Refining an antibody against an Amycolatopsis anti-sigma factor antagonist

A histidine, able both to pack against rings and to form hydrogen bonds, sits near the end of a helix in the target, an anti-sigma factor antagonist from Amycolatopsis. An antibody Fv is modelled against this helix and the nearby loops. Every structure and binding outcome here is computed, and none is measured.

Target sequence: MEALLMAPPETRPAPVTQRGIPAPRSTPAADAGAFTVDVAQPARHTLLVTVGGDVDLGTAPELSRVIGHRFRGPVTLLVLDLSEVTFLGTAGLTVLVETQQAAARRGAALRITGTGARPVERALRAAGMLHSLPAADEPAEDIVLRHVTEQHVGRAPW

Starting design: VH: QVQLQQSGAELVRPGASVTLSCKASGYDVTDFAMHWVKQTPVHGLEWIGTILLGRGITAYNQKFKGKAILTAGKSSSTAYMELRSLTSEDSAVYYCTGFYRGNSYWGQGTLVTVSA VL: DVVMTQTPLSLPVSLGDQASISCRSSQSAVSSDGNTYLHWYLQKPGQSPNLLIYKVSNRASGVPDRFSGSGSGTDFTLKISRVEAEDLGVYFCSQDRRVHITFGGGTKLEIK

Modelled complex:
């Protein structure tokens, strides 16, 4: 029941939706296996990147590109929300490590939510990374609100 | 200087609702998280919730979900807290508070008295 | 939720005495960034709370050096080396390692 494309097919390519069925050439439906990434700025100098679907060799480059582009501006906090990730492969794990390193080079905090989701927890455990990433078990909005508060604690009054 | 000015005392009947306000000045609203705190002799200080004034992002203490609603005014310089379905247990002093650039700021408090 | 337990509940002192107030948290106040988000406030009679100490041991602006904070993990202490009349009131510890702030029940510092 996935009608993906809306336009009359004058030049309609192969479908781009996926239903979580393992046949993802160029026609996947927007379902549990479809890769998504959304970027928001919930507060000053903060980024929220919400990732869904499969993060594998085919999709990890796009995630890496989206994150890397946003680090060109002033950032004090990056939140990665993985709660809708359905698969996390080695290529995806590499992006997470590279993101941690990039955040550290900029003096930005990184927080990763949704690591308790079964596909994510399983991948981290298999890679021996269960405790090596800055995981958080709280909603992204809570992390942002606390960050805004604590940016001011102990700061000069100007 | 940040200044937090709260609305005046309220005397209300059980079952009614009341809206308290906190006007904030002297800060960048996109960079200020405002907390609401209840004070009673029995429970001391209790965090109700937090709102980011410029964006309206909120977080609530589970105890107060459904009781309190936090919003920000159109200018984002005034925060509001609505307290619903008031009972005598809602009688308290309510504070708005937050950190800004090294300092903690508190409003003067608003006394709410729920009486038949 | 993180429960903050203060002792004593009431602390009668003479002016000039040393005072010590304890705060214990049911969970660590240490965040993944290495900071310990434990703060102390004083509420003087008829006033709003005011920050005294942030992140365990740092004095807020304008706070006299007779106030000091210490501790780690779950056990924290506020000390006043020589109590003055202006120090009287109720002391609260608080933690906000996460957005959910919790407060200790308070310690009333009062003259014998």
């Amino acid at each position: 029941m996935e009608a993906l494309l809306m336009a009359p097919p004058e030049t309609r390519p192969a479908p781009v939706t996926q239903r979580g069925i393992p046949a993802p050439r160029s026609t996947p439906a927007a379902d549990a296996g479809a890769f998504t990434v959304d970027v928001a700025q919930p507060a000053r100098h903060t980024l929220l990147v919400t990732v869904g679907g499969d993060v594998d060799l085919g999709t990890a480059p796009e995630l890496s590109r989206v994150i890397g582009h946003r680090f060109r501006g002033p950032v004090t906090l990056l939140v990665l929300d993985l709660s809708e990730v359905t698969f996390l492969g080695t290529a995806g794990l590499t992006v997470l490590v590279e993101t941690q390193q990039a955040a550290a080079r900029r003096g930005a905090a990184l927080r990763i939510t949704g690591t308790g989701a079964r596909p994510v927890e399983r991948a981290l455990r298999a890679a021996g990374m269960l405790h090596s990433l800055p995981a958080a078990d709280e909603p992204a909005e809570d992390i942002v609100l606390r960050h805004v508060t604590e940016q001011h604690v102990g700061r000069a009054p100007w | 200087q940040v200044q937090l000015q709260q609305s005046g005392a309220e005397l209300v009947r059980p079952g009614a609702s009341v809206t308290l306000s906190c006007k904030a000045s002297g800060y960048d609203v996109t960079d200020f998280a405002m907390h609401w705190v209840k004070q009673t002799p029995v429970h001391g200080l209790e965090w109700i919730g937090t709102i980011l004034l410029g964006r309206g992002i909120t977080a609530y203490n589970q105890k107060f979900k459904g009781k309190a609603i936090l919003t920000a005014g159109k200018s984002s310089s005034t925060a509001y807290m609505e307290l619903r379905s008031l009972t005598s247990e809602d009688s308290a002093v309510y504070y708005c508070t937050g950190f800004y650039r090294g300092n903690s700021y508190w409003g003067q408090g608003t006394l709410v008295t729920v009486s038949a | 939720d993180v429960v903050m337990t203060q002792t004593p509940l009431s602390l009668p002192v003479s002016l000039g005495d040393q005072a010590s107030i304890s705060c214990r948290s049911s969970q660590s106040a240490v965040s993944s960034d290495g900071n310990t988000y434990l703060h102390w406030y004083l509420q003087k009679p008829g006033q709003s709370p005011n920050l005294l100490i942030y992140k365990v041991s740092n004095r807020a602006s304008g706070v006299p050096d007779r106030f000091s904070g210490s501790g780690s993990g779950t056990d924290f202490t506020l000390k006043i080396s020589r109590v003055e009349a202006e120090d009287l009131g109720v002391y609260f510890c608080s933690q906000d390692r996460r957005v959910h702030i919790t407060f200790g029940g308070g310690t009333k510092l009062e003259i014998k």

HC and LC mark the antibody's heavy and light chains, and residues without a prefix belong to the target. Numbering runs sequentially along each chain. Each step is made on the working design, the best so far, and compared with it.

Step 1. HC N103 grazes H152 and P157, while LC V99 in CDR-L3 rests on D142 and L145. How would you characterise the effect of HC N103→T + LC V99→N on binding? Prediction: Strongly unfavourable. No reliable pose emerges, so new contacts cannot be described. A polar amide may suit L145 poorly, though either change could be responsible.

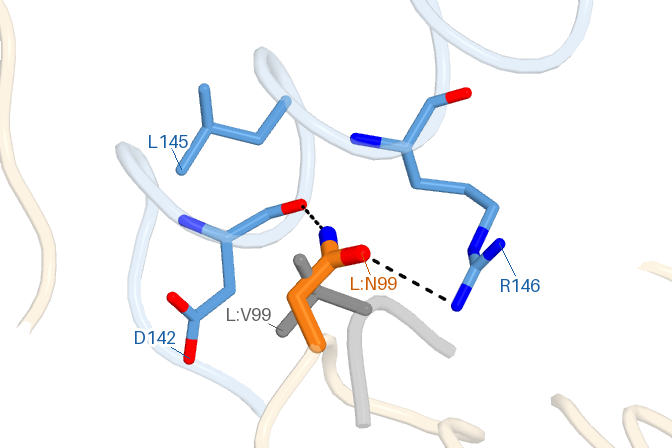
LC V99→N beside D142, L145 and R146, with the old side chain gray, the new one orange and target residues blue. Here and below, any dashes link polar atoms that lie close in one sampled model; the discussion ignores those that don't recur across predictions.

Step 2. LC D33 in CDR-L1 has no lasting contact, and LC V99 lies against D142 and L145. Assuming LC D33→V + LC V99→W is introduced, is binding expected to drop? Prediction: Yes, sharply. The complex again has no dependable pose. Tryptophan may be too large for the space valine fills, but its effect is not isolated.

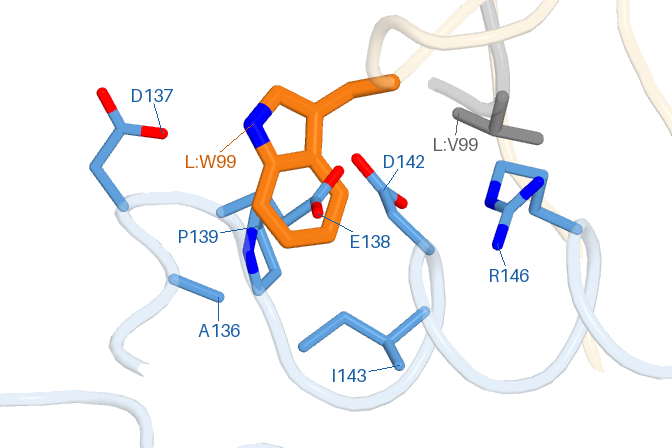
LC V99→W, laid onto the earlier pose, near E138, D142 and R146.

Step 3. LC D96 in CDR-L3 only brushes R146 and T149. Does LC D96→F render the antibody less effective at binding? Prediction: No, more effective. The ring lies against R146, T149 and E150, and LC S32 gains a hydrogen bond to R146, although some contacts elsewhere lapse. Covering the helix while removing a negative charge near E150 probably helps. This becomes the working design.

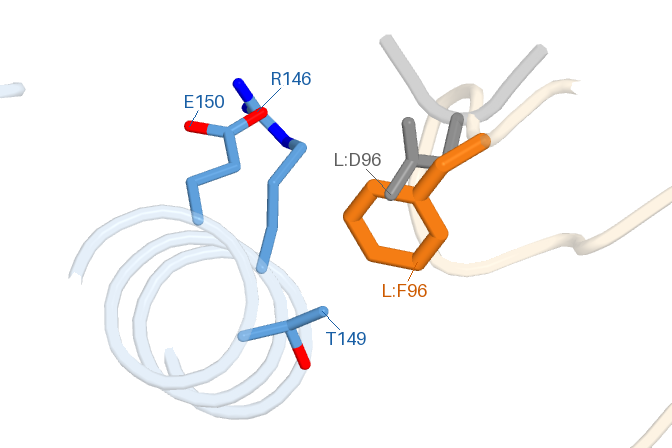
LC D96→F with R146, T149 and E150.

Step 4. HC F99 in CDR-H3 sits against H152 and V153. Would HC F99→W be a gain or a loss for binding? Prediction: Neither one. Tryptophan meets the same residues, so its larger ring seems to add little here. The working design keeps phenylalanine.

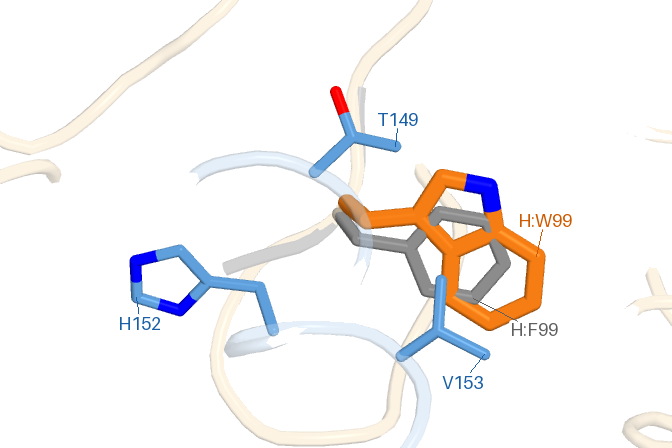
HC F99→W with T149, H152 and V153.

Step 5. LC S32 hydrogen-bonds to R146, and LC D33 lies near the similarly charged E150. Can LC S32→D + LC D33→N be regarded as beneficial for engaging the target? Prediction: Yes, it is beneficial. LC D32 forms salt bridges with R111 and R146, and LC N33 hydrogen-bonds to E150. Moving the charge along CDR-L1 plausibly gives it better partners, even with E138 and E150 nearby. Both changes are carried forward.

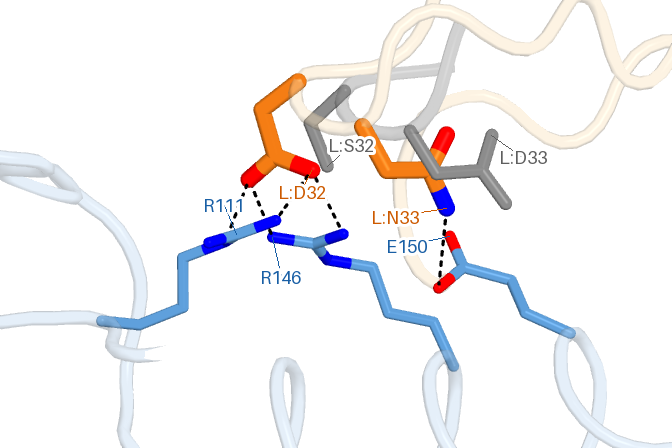
LC S32→D + LC D33→N with R111, R146 and E150.

Step 6. HC L52 in CDR-H2 touches A43 and V148. Does HC L52→I confer improved recognition of the target? Prediction: No, recognition is essentially unaffected. Isoleucine keeps V148 and trades A43 for L145, apparently an even exchange of nonpolar contact. Leucine stays.

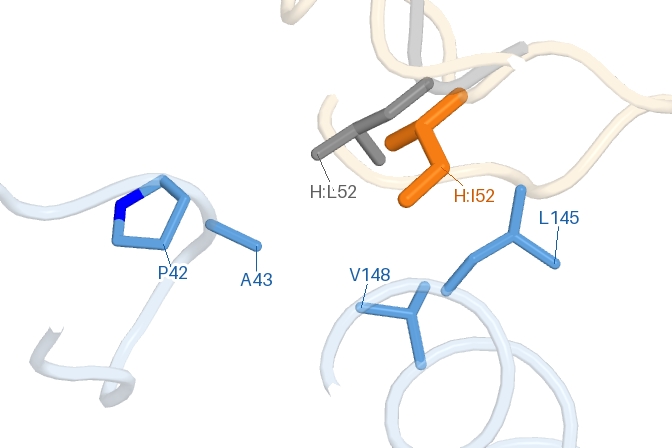
HC L52→I among P42, A43, L145 and V148.

Step 7. HC F99 now covers T149, H152 and V153. How would you characterise the effect of HC F99→A? Prediction: Unfavourable, with binding suffering greatly. Alanine scarcely reaches H152 and V153, and HC D31 also stops packing against H152. This stretch of helix seems to need a large side chain over it, which either aromatic residue supplies.

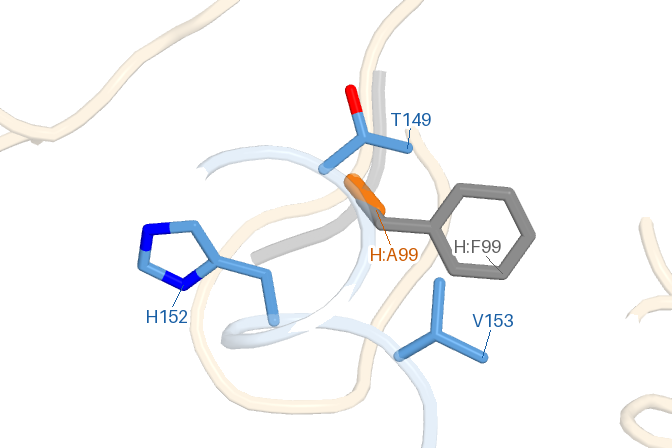
HC F99→A with T149, H152 and V153.

Step 8. HC Y100 in CDR-H3 leans on H152. If HC Y100→H is introduced, is binding expected to drop? Prediction: No, it stays about level. The smaller ring only skims H152. Meanwhile HC D31 gives up H152 for A43 and the backbone of R44, which may compensate. Tyrosine is retained.

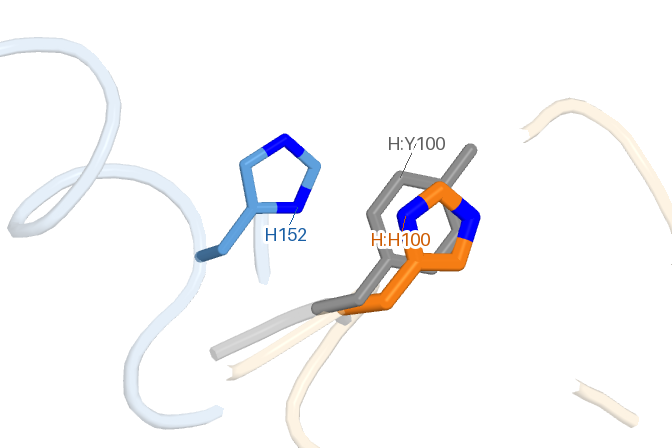
HC Y100→H beside H152.

Step 9. HC D31 in CDR-H1 touches R44 and hydrogen-bonds to H152, while LC D32 pairs with R111 and R146. Does HC D31→L + LC D32→L render the antibody less effective at binding? Prediction: Yes, far less effective. HC L31 keeps the R44 contact and its backbone bond to H152 but loses the side-chain bond, and LC L32 hardly reaches R111. The missing salt bridges are a likely cause, though both changes may contribute.

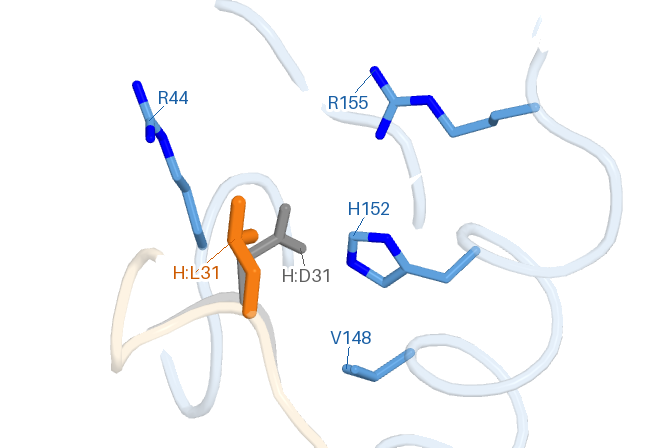
HC D31→L with R44, V148, H152 and R155.

Step 10. LC K55 in CDR-L2 rests on V153, and LC F96 on T149. Would LC K55→E + LC F96→Y be a gain or a loss for binding? Prediction: A loss. LC E55 still meets V153. LC Y96 contacts R146, T149 and E150 and hydrogen-bonds to T149, while HC H35 loses its hold on that threonine. The hydroxyl may merely displace an existing partner, and the charge reversal may have its own cost.

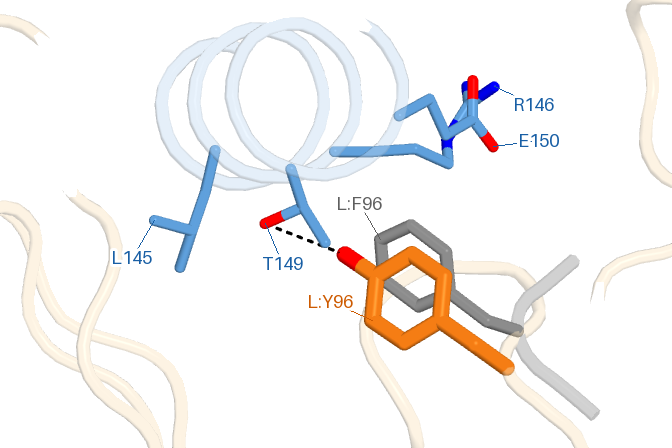
LC F96→Y with L145, R146, T149 and E150.

Step 11. In CDR-H1, HC F32 grazes V148 and HC A33 sits against it. Can HC F32→K + HC A33→G be regarded as beneficial for engagement? Prediction: No, it is highly detrimental. Lysine just reaches R155, glycine has no stable contact, and the pose shifts, breaking bonds to R44, T149 and H152. The original pair may help hold the loop in shape.

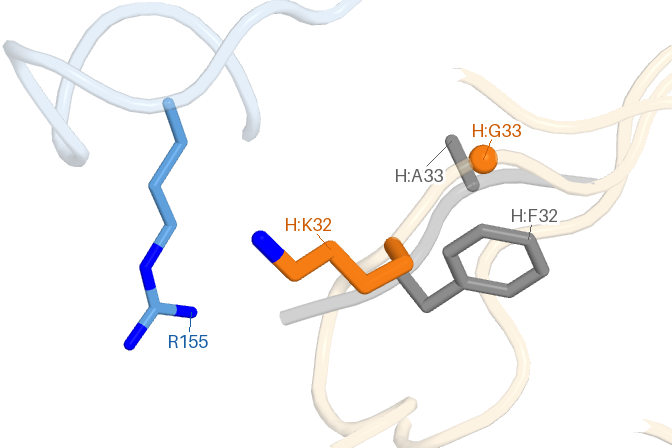
HC F32→K + HC A33→G near R155, with the old binder laid onto the new pose.

Step 12. HC T30 shares a backbone hydrogen bond with R44, and HC D31 contacts R44 and H152. Does HC T30→D + HC D31→W confer improved recognition? Prediction: No, recognition is about the same. HC D30 adds a salt bridge to R44, and HC W31 reaches W158 but lacks aspartate's side-chain bond to H152. The gains and losses may cancel, and neither change is kept.

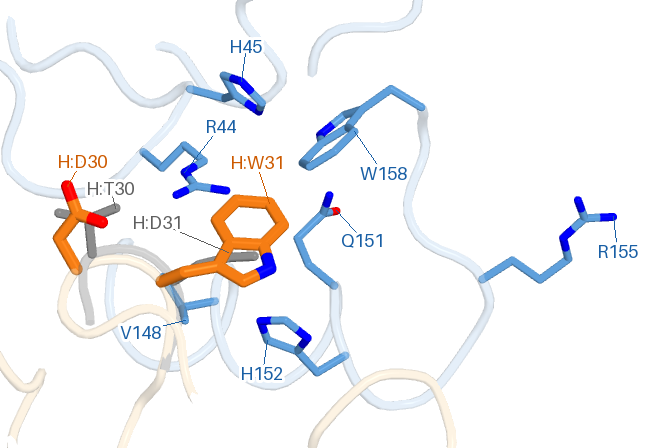
HC T30→D + HC D31→W near R44, H152 and W158.

Step 13. HC D31 touches R44 and H152, and HC A33 touches V148. How would you characterise the effect of HC D31→H + HC A33→L on binding? Prediction: Very unfavourable. HC H31 keeps R44 but holds H152 only through its own backbone. HC L33 spreads over L145, V148 and T149, while HC H35 loses T149 and HC L52 loses V148. Leucine may gain its contacts by crowding out its neighbours, though it is not tested alone.

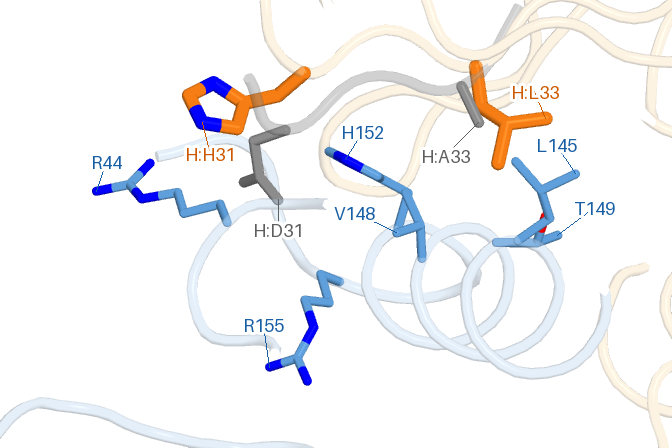
HC D31→H + HC A33→L with R44, L145, V148, T149 and H152.

Step 14. HC A33 lies against V148, and HC G102 in CDR-H3 bonds backbone to backbone with H152. Supposing HC A33→Y + HC G102→F is introduced, is binding expected to drop? Prediction: Yes, steeply. The antibody adopts a different pose, in which tyrosine hydrogen-bonds to T149 and touches P157 while phenylalanine finds no steady partner. The earlier arrangement probably lacks room for one or both rings.

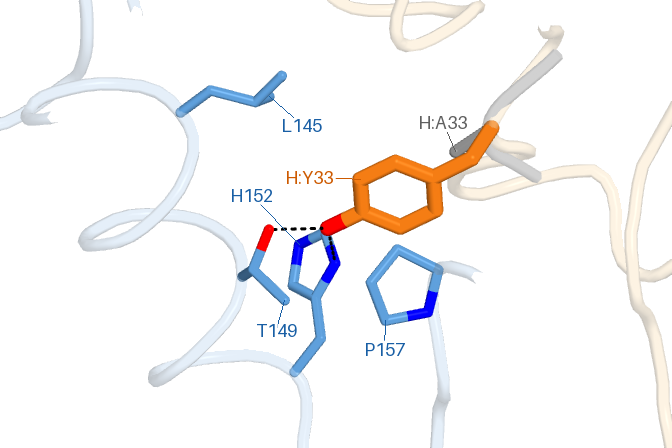
HC A33→Y with L145, T149, H152 and P157, the old binder laid onto the new pose.

Step 15. HC T30 bonds to the backbone of R44. HC R101 bonds through its backbone to H152 and lies near the positive R44 and R155. Does HC T30→V + HC R101→Y render the antibody less effective at binding? Prediction: No, about equally effective. Tyrosine removes the like-charge pairing and lies along H152 and R155 through W158. Valine loses the R44 bond, however, and HC D31 loosens from H152, perhaps offsetting any benefit. The working design stands.

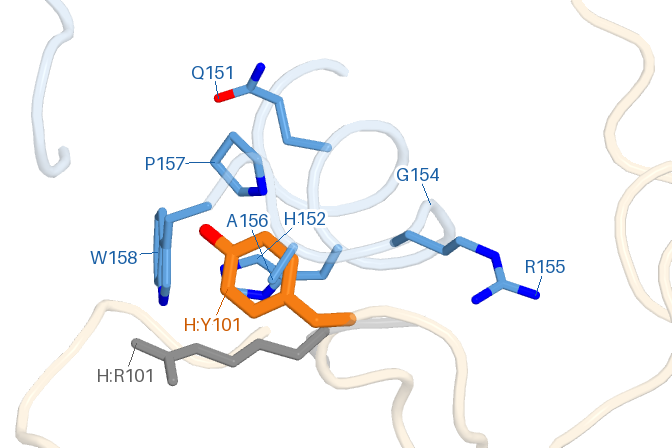
HC R101→Y with H152, R155, A156, P157 and W158.

Step 16. HC V29 in CDR-H1 has no lasting target contact, and HC F99 covers T149, H152 and V153. Would HC V29→Q + HC F99→W be a gain or a loss for binding? Prediction: A gain. Glutamine brushes R44, and tryptophan rests on T149 and V153. HC D31 gains contact with A43, V148 and the R44 backbone, while HC D28 loses its salt bridge to R44. These contacts do not clearly explain the result. Tryptophan alone is neutral in the earlier design of step 4, so glutamine or the combination may act by resettling CDR-H1. Both changes join the working design.

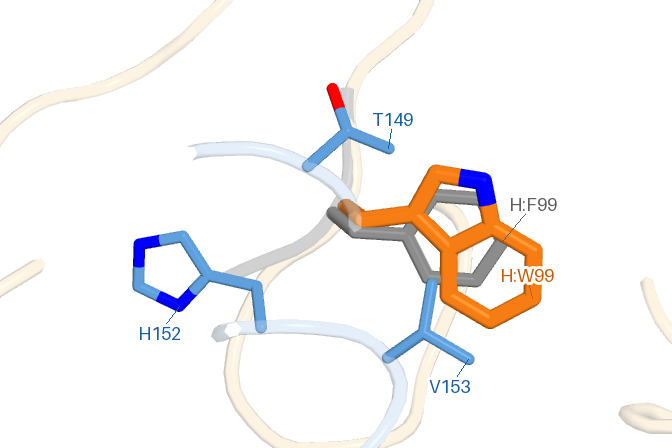
HC F99→W beside T149, H152 and V153.

Step 17. HC Y100 leans on H152, and LC S31 in CDR-L1 skims R146 and E150. Can HC Y100→M + LC S31→D be regarded as beneficial for engagement? Prediction: No, it is detrimental. Methionine still meets H152, but the new aspartate sits near E150, and LC R98 loses a salt bridge to E138. Repulsion between the acids is a plausible cause, although losing the ring may also matter.

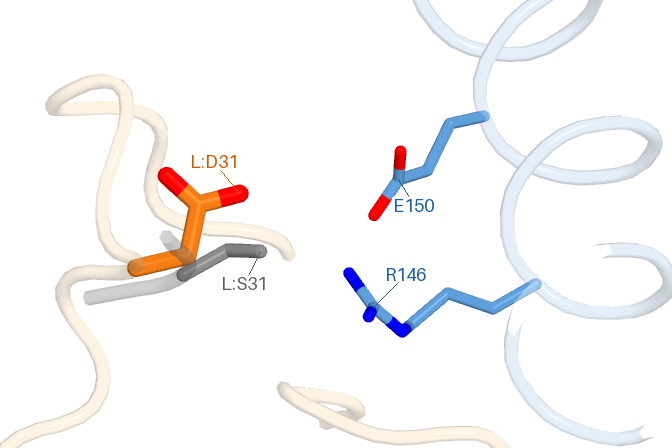
LC S31→D with R146 and E150.

The best design overall comes from step 16. It carries HC V29→Q + HC F99→W + LC S32→D + LC D33→N + LC D96→F, has a confidently modelled interface, and is predicted to bind far better than the starting design.

Final design: VH: QVQLQQSGAELVRPGASVTLSCKASGYDQTDFAMHWVKQTPVHGLEWIGTILLGRGITAYNQKFKGKAILTAGKSSSTAYMELRSLTSEDSAVYYCTGWYRGNSYWGQGTLVTVSA VL: DVVMTQTPLSLPVSLGDQASISCRSSQSAVSDNGNTYLHWYLQKPGQSPNLLIYKVSNRASGVPDRFSGSGSGTDFTLKISRVEAEDLGVYFCSQFRRVHITFGGGTKLEIK

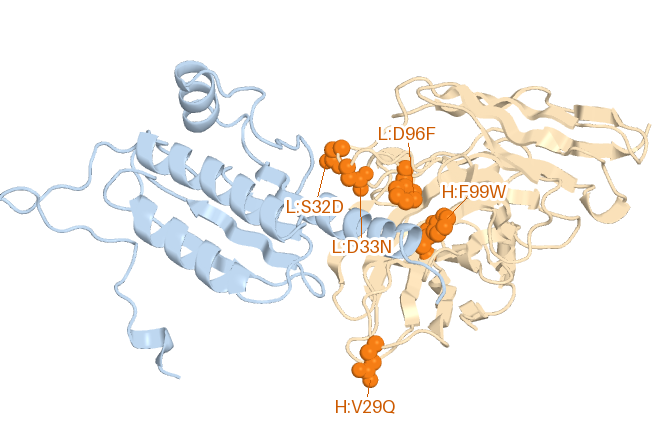
The whole final complex, with the target pale blue, the binder pale orange and side chains that differ from the start as orange spheres.

What does this target want from a binder? The predictions favour aromatic cover on the helix around T149 and V153, from phenylalanine at LC 96 and phenylalanine or tryptophan at HC 99. They also favour carefully placed charge: aspartate at LC 32, facing R111 and R146, together with neutral asparagine at LC 33.

Around that centre, the modelled interface rests on LC V99, HC L52 and HC I57, nonpolar side chains over the L145 and V148 patch. HC H35 hydrogen-bonds to T149, LC R98 pairs with D137 and E138, and the backbones of HC D31 and HC G102 hold H152. The substitutions tried at HC 30, HC 52 and HC 101 are tolerated without predicted gain.

The predictions argue most directly against shrinking HC 99 to alanine. From paired changes, and so less certainly, they favour keeping alanine at HC 33, glycine at HC 102 and valine at LC 99, and avoiding an acid at LC 31, near E150. A side chain that touches more of the target may bring no predicted benefit if its neighbours lose their contacts in return.